Mutating a nanobody against a Klebsiella pneumoniae fimbrial protein

The target, a fimbrial protein from Klebsiella pneumoniae: MRRRAWFPFTIDLTSCTPGADVSVYFEKDQYVSTEGRLKNTLSDGTEAENVDVELLNTRFTPINLAETPAVAADGKVARLEAIPVAVAEQDGSASLPFYARYYATDAAKAGKVAAYVNFTVVYP

The starting binder, a 113-residue nanobody: DVQLQASGGGSVQAGGSLRLSCVASQNLPKNTALGWYRQVPGSQRERVALIFASVATYAGSVEGRFTISRDNAKNSIYLQMNNLKPEDSAVYYCRAESEDEYWGQGTQVTVSS

This is the structural model for those sequences.
Amino acid sequence: MRRRAWFPFTIDLTSCTPGADVSVYFEKDQYVSTEGRLKNTLSDGTEAENVDVELLNTRFTPINLAETPAVAADGKVARLEAIPVAVAEQDGSASLPFYARYYATDAAKAGKVAAYVNFTVVYP
Amino acid sequence: DVQLQASGGGSVQAGGSLRLSCVASQNLPKNTALGWYRQVPGSQRERVALIFASVATYAGSVEGRFTISRDNAKNSIYLQMNNLKPEDSAVYYCRAESEDEYWGQGTQVTVSS
């Protein structure tokens, strides 16, 4: 098995409002570096060093997690991390696509990576 | 294992068009990103186009001229290349990215002035 520079993933939502459009924004919290990437949370001695996980939208553009999402005058989030998707009528499900890649912050050391991100579901 | 077969390369004059095809030997997982990369000798492969979840993205140098598309019934992706320029000359590789990474064997595109 070969290391790769990036990978696709989805956030799979359930119990969304059927017939609505849905998206997410990612929250800035303890998992987010000052540069807006996700930190490697492993510290058990097997971990990759000097490596963050960078999230990308479907246009392969980095998502800066350190920025506060813009909020419009009506209280809705004006900047969305994903193109909104339609919620399935029959079961309230939705699947939001993203990319992620490893980002070397200095001379990287090979090892395991685990990263976490919190997100908030929004109906634009 | 999944095998990718690329085809459709050839020689054309600048301003011409080509359509590349890439066929997978079996169905690909739902979370598979598909794409085209190109390489000239002495350089690293560069991403030209990706398609994932019906959303396409392109390198800036080809945007507006190239179109990636996917036909799930045929396990195929295509790259329609219009208004070709000499700098588009390269070996073009298709790639499938999911749990694992798969590459096609490449197809040569040569654009003459």

The site spans target strand residues P8, F9, T10, D12, V85, S95, P97, F98 and Y99, and loop residues R4, W6, T58, R59, F60 and I83, mixing aromatic rings and prolines with polar groups. Every structure and binding outcome here is a computed prediction, not a measurement.

Numbering is sequential along each chain. Target residues are marked as such, and all others are the binder's. Each step mutates the incumbent, the best design so far.

1. Q: Does N31R+D100Y strengthen binding to the target? A: No, predicted binding gets weaker. In the starting design, N31 in CDR1 only grazes target P8, and D100 in CDR3 has no stable partner. The variant cannot be placed reliably, so contacts do not explain the loss.

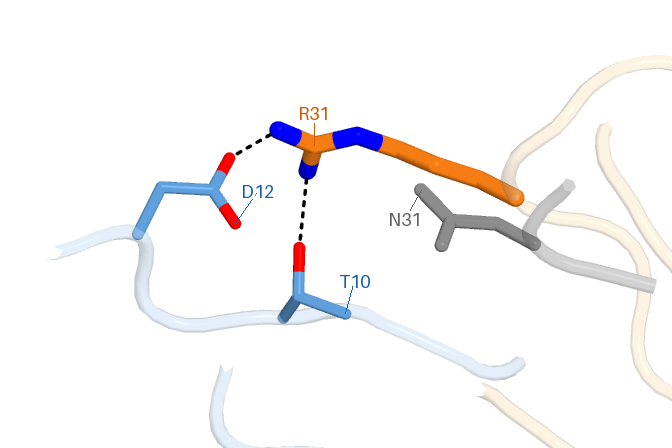
N31R near target T10 and D12, with the old side chain gray, the new one orange and target residues blue. Only one of the repeated predictions is pictured each time, with dashes for its possible hydrogen bonds; the discussion ignores those that don't recur across predictions.

2. Q: Does binding get worse or better with N31F+I51P? A: Worse, the prediction says. I51 in CDR2 makes no lasting contact, and the variant's position is uncertain. Proline might distort the backbone beside F52, which lies against the target strands, but the bulkier F31 could also be responsible.

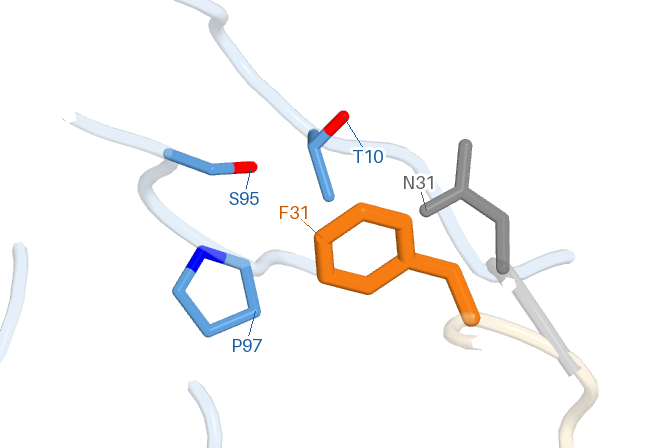
N31F near target T10, S95 and P97, with the variant laid onto the earlier design's pose.

3. Q: Does T57V+D100N favour binding or disfavour it? A: Disfavours it, as modelled. T57 in CDR2 rests against target R59. Valine keeps threonine's shape but lacks its hydroxyl, which may suit this polar loop less well. With no dependable pose for the variant, that remains a guess.

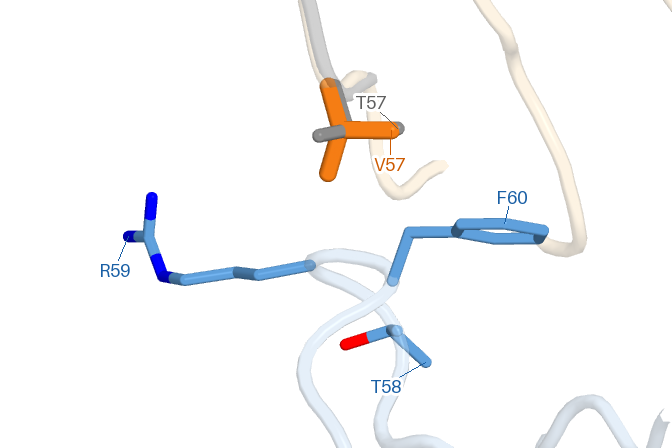
T57V near target T58, R59 and F60, with the variant overlaid on the earlier pose.

4. Q: A33P+L50V would impair recognition of the target. True? A: Not true; predicted recognition improves greatly, and this variant becomes the incumbent. In CDR1, A33 touches target W6 and P8, whereas P33 keeps only the latter. In CDR2, L50 lies against target W6, F60 and Y99, whereas V50 just brushes the tyrosine.

The gains appear elsewhere: framework R47 hydrogen-bonds to target Y99 and the backbone of target T58, and N31 meets target T10, although V55 leaves target T58. A rigid proline and a smaller side chain may together let the binder seat differently.

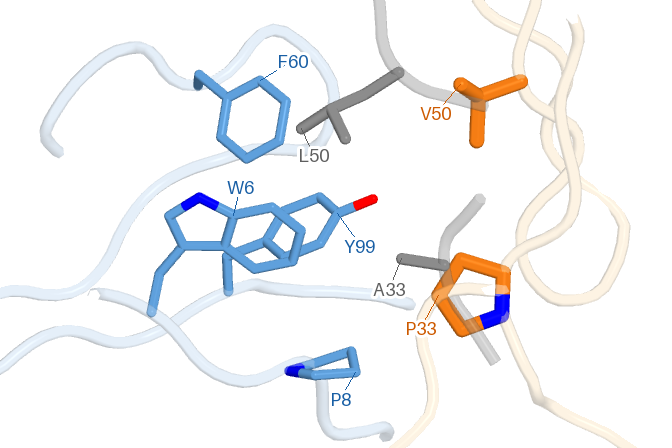
A33P+L50V with target W6, P8, F60 and Y99.

5. Q: Does F52M+D100N retain less affinity than the incumbent? A: Yes, it is predicted to retain far less. F52 in CDR2 covers target P8, F9, T10, P97, F98 and Y99, while methionine reaches only target P8, F9 and P97. N100 drops the contact D100 has with target M1, A53 leaves target P97, and S98 loses its backbone hydrogen bond to target R4. A flexible chain probably fills this broad patch less well than a ring.

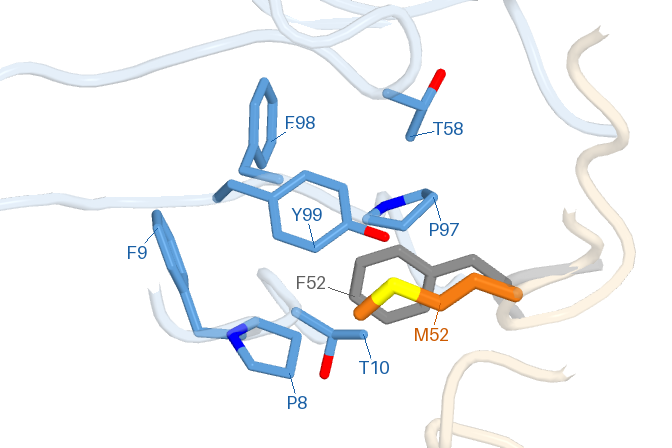
F52M among target P8, F9, T10, P97, F98 and Y99.

6. Q: Would P33A+D100N bind any differently from the incumbent? A: Yes, more weakly, by prediction. A33 regains target W6, and N100 trades target M1 for a faint touch on target R4. Both R47 hydrogen bonds and the contact between N31 and target T10 vanish even though V50 remains. This suggests that proline supports that seating, though D100N is not ruled out.

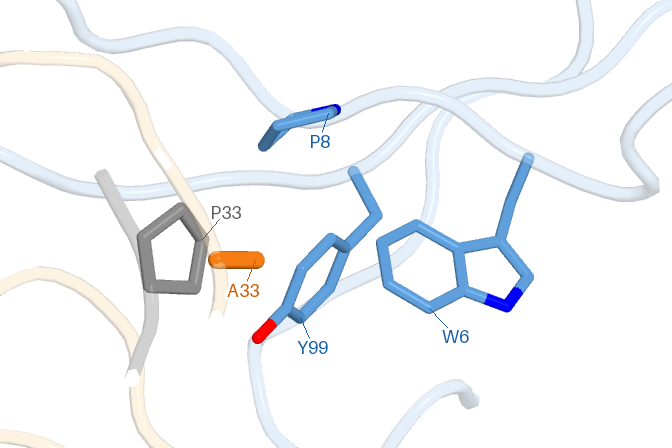
P33A beside target W6, P8 and Y99.

7. Q: Does T57Q+E99R strengthen binding? A: No, computed binding gets weaker. Q57 hydrogen-bonds to target T58 and R59, which threonine simply rests against. However, target R59 loses its backbone hydrogen bond with Y58 and its salt bridge with E63, and R47 lets go of target Y99. In CDR3, E99 skims target R4, while R99 sits near target R3, where like charges may repel.

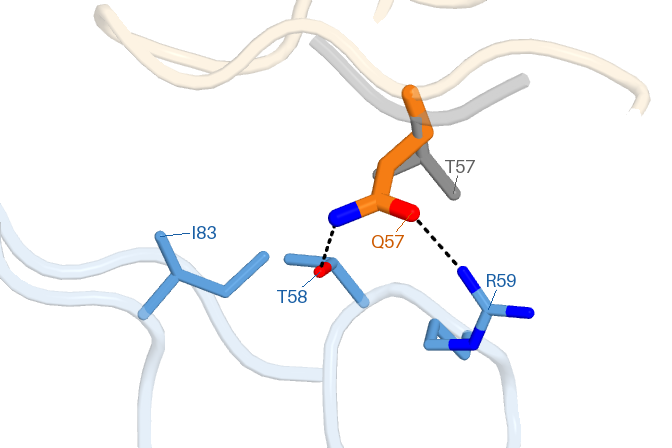
T57Q with target T58, R59 and I83.

8. Q: Is binding worse or better with F52L+S98K? A: Most likely worse, going by the model. Leucine keeps target P8, P97 and Y99 but gives up target F9, T10 and F98. K98 in CDR3 preserves the backbone hydrogen bond to target R4. K30 gains a salt bridge to target D12 and a hydrogen bond to target S95, apparently too little to offset the thinner packing and the loss of both R47 hydrogen bonds.

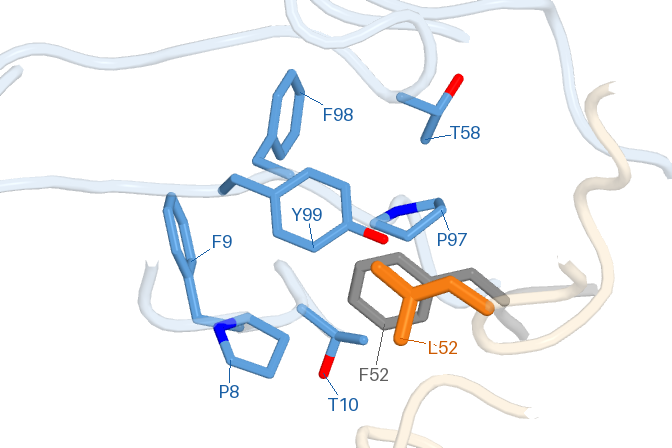
F52L among target P8, F9, T10, P97, F98 and Y99.

9. Q: Does Y58W+D100Y favour binding or disfavour it? A: Disfavours it, according to the prediction. W58 in CDR2 keeps the backbone hydrogen bond to target R59, and Y100 reaches target R2 as well as target M1. Yet the links from R47 to target Y99 and from E63 to target R59 break, so the added bulk may disturb more than it supplies.

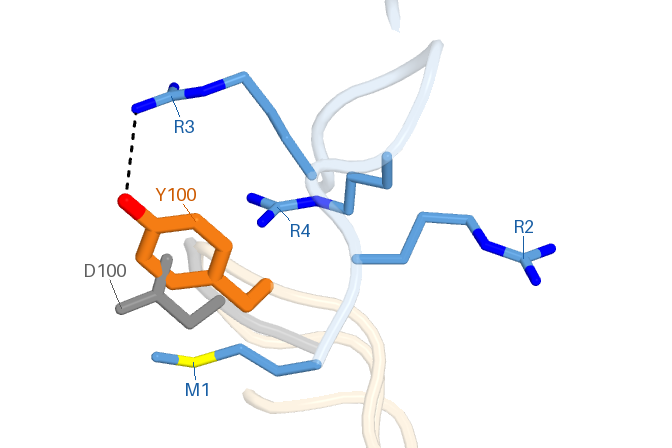
D100Y beside target M1, R2, R3 and R4.

10. Q: P33A+F52M would impair recognition. True? A: True, recognition is expected to suffer. A33 still touches target P8, but M52 covers only target P8, P97 and Y99, and both R47 hydrogen bonds disappear. New contacts, including a salt bridge from K30 to target D12, seem not to compensate.

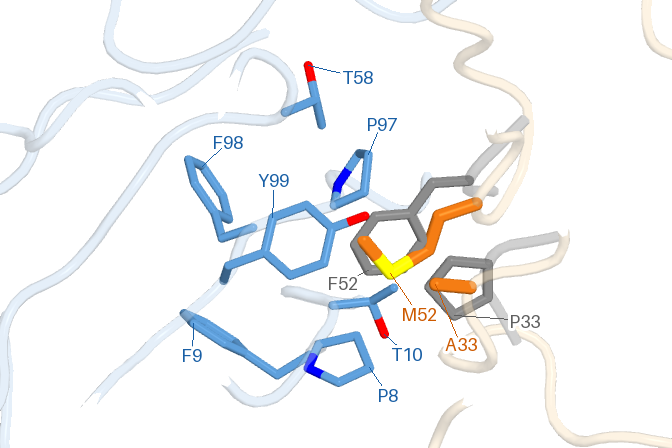
P33A+F52M with target P8, F9, T10, P97 and Y99.

11. Q: Does F52Q+V55W retain less affinity than the incumbent? A: Yes, far less is predicted. Polar glutamine replaces the ring on a largely nonpolar patch, and tryptophan may crowd the spot where V55 in CDR2 meets target I83 and P97. No trustworthy pose emerges to test either idea.

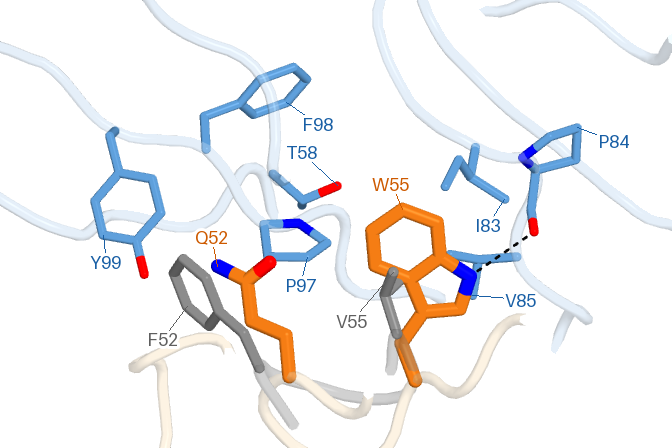
F52Q+V55W near target I83, V85, P97, F98 and Y99.

12. Q: Would R95S+D100S bind any differently from the incumbent? A: No, essentially no differently as modelled, so the incumbent stays. In CDR3, R95 only grazes target W6, and serine has no steady partner. S100 exchanges target M1 for a light touch on target R4. The lost contacts appear to be peripheral.

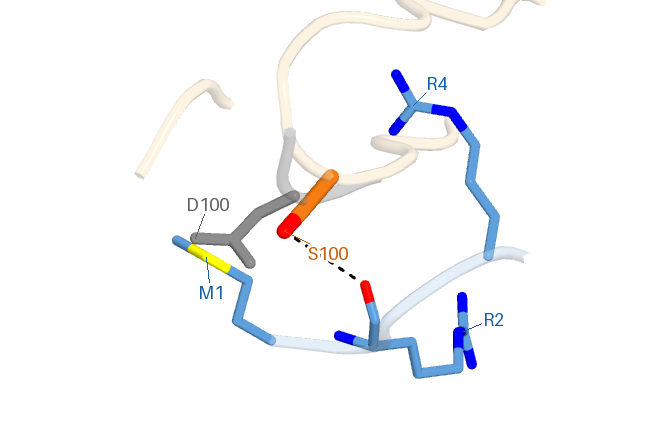
D100S beside target M1, R2 and R4.

13. Q: Does A53T+A56T strengthen binding? A: Yes, it strengthens predicted binding, and both CDR2 mutations join the incumbent. A53 lies against target S95 and P97, while T53 stays on target S95 and hydrogen-bonds to its backbone. Position 56 has no stable contact before or after. The new bond is a plausible cause, though neither mutation is tested alone.

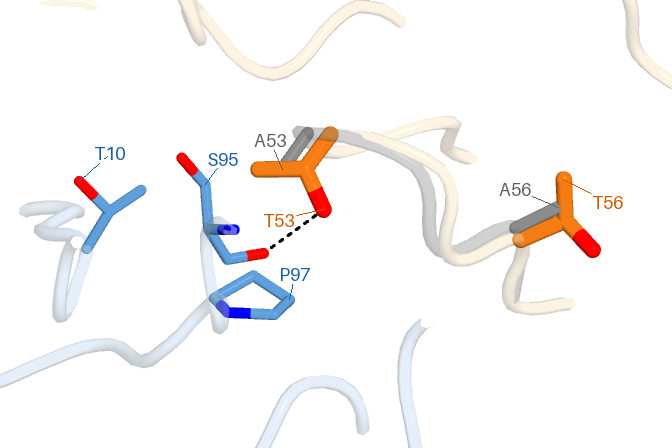
A53T+A56T with target T10, S95 and P97.

14. Q: Does binding get worse or better with V50L+F52M? A: Much worse, the model predicts. In the incumbent, V50 brushes target Y99 and F52 covers target P8, T10, P97 and Y99. Restoring leucine while removing the ring may upset the seating, but the variant's placement is too uncertain to tell.

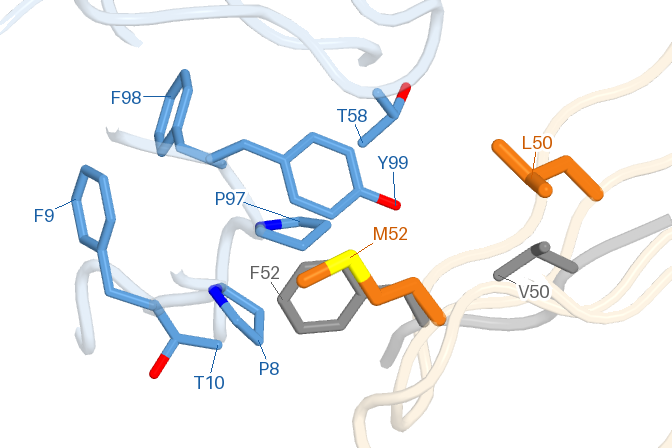
V50L+F52M among target P8, F9, T10, P97 and Y99.

15. Q: Does N31H+E97P favour binding or disfavour it? A: Disfavours it, as computed. H31 keeps target T10 and adds a hydrogen bond to target S95. E97 in CDR3 leans on target W6 and hydrogen-bonds to target Y99, whereas proline, with no polar side chain, touches target F60 instead. Both R47 hydrogen bonds go, as does the one from T57 to target T58, probably outweighing the gains.

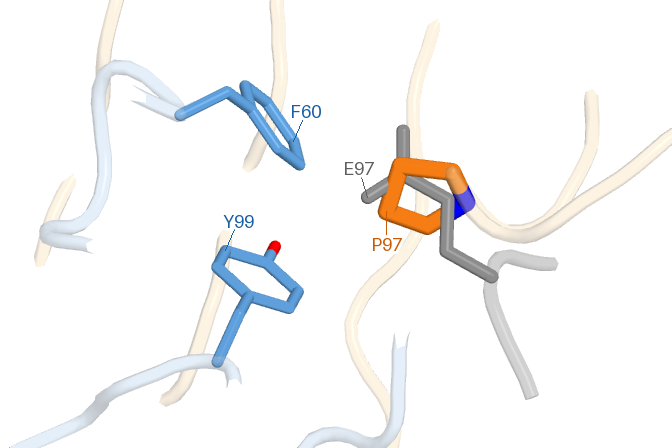
E97P near target F60 and Y99, with the old binder laid onto the new pose.

16. Q: F52M+T57V would impair recognition. True? A: True, predicted recognition is severely impaired. The pair removes the ring lying on the target strands and the threonine that hydrogen-bonds to target T58. Either loss could matter, and the variant has no reliable pose to inspect.

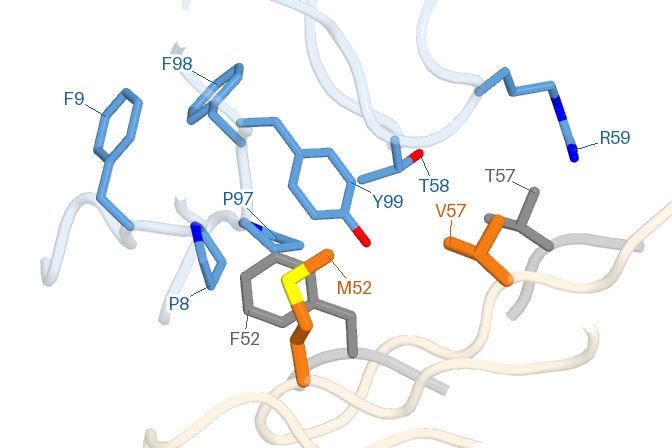
F52M+T57V with target P8, F9, T58, R59, P97 and Y99.

The best design overall carries A33P+L50V+A53T+A56T. It is predicted to bind far better than the start, with moderate confidence in its modelled interface.

Its sequence: DVQLQASGGGSVQAGGSLRLSCVASQNLPKNTPLGWYRQVPGSQRERVAVIFTSVTTYAGSVEGRFTISRDNAKNSIYLQMNNLKPEDSAVYYCRAESEDEYWGQGTQVTVSS

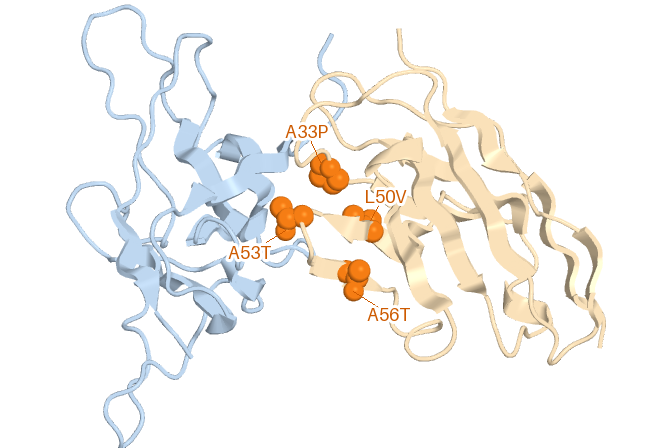
The whole final complex, target pale blue and binder pale orange, with side chains that differ from the start as orange spheres.

The predictions favour an interface centred on CDR2, with phenylalanine at 52 spread over target P8, T10, P97 and Y99. Around it they prefer compact side chains: P33 paired with V50, V55 against target I83 and P97, and threonines at 53 and 57 bonding to target S95 and T58 respectively. Long polar side chains complete the site, with R47 and E97 both hydrogen-bonding to target Y99. R47 is never mutated, but that bond is missing from many of the variants predicted to be weaker.

The predictions argue against methionine, leucine or glutamine at 52, a return to alanine at 33, proline at 51 or 97, and positive charge near target R3. Since the mutations all come in pairs, these single-position preferences are inferences. Positions 95 and 100 appear to tolerate serine, while extra contacts seem not to pay when they cost the central packing or the R47 hydrogen bonds.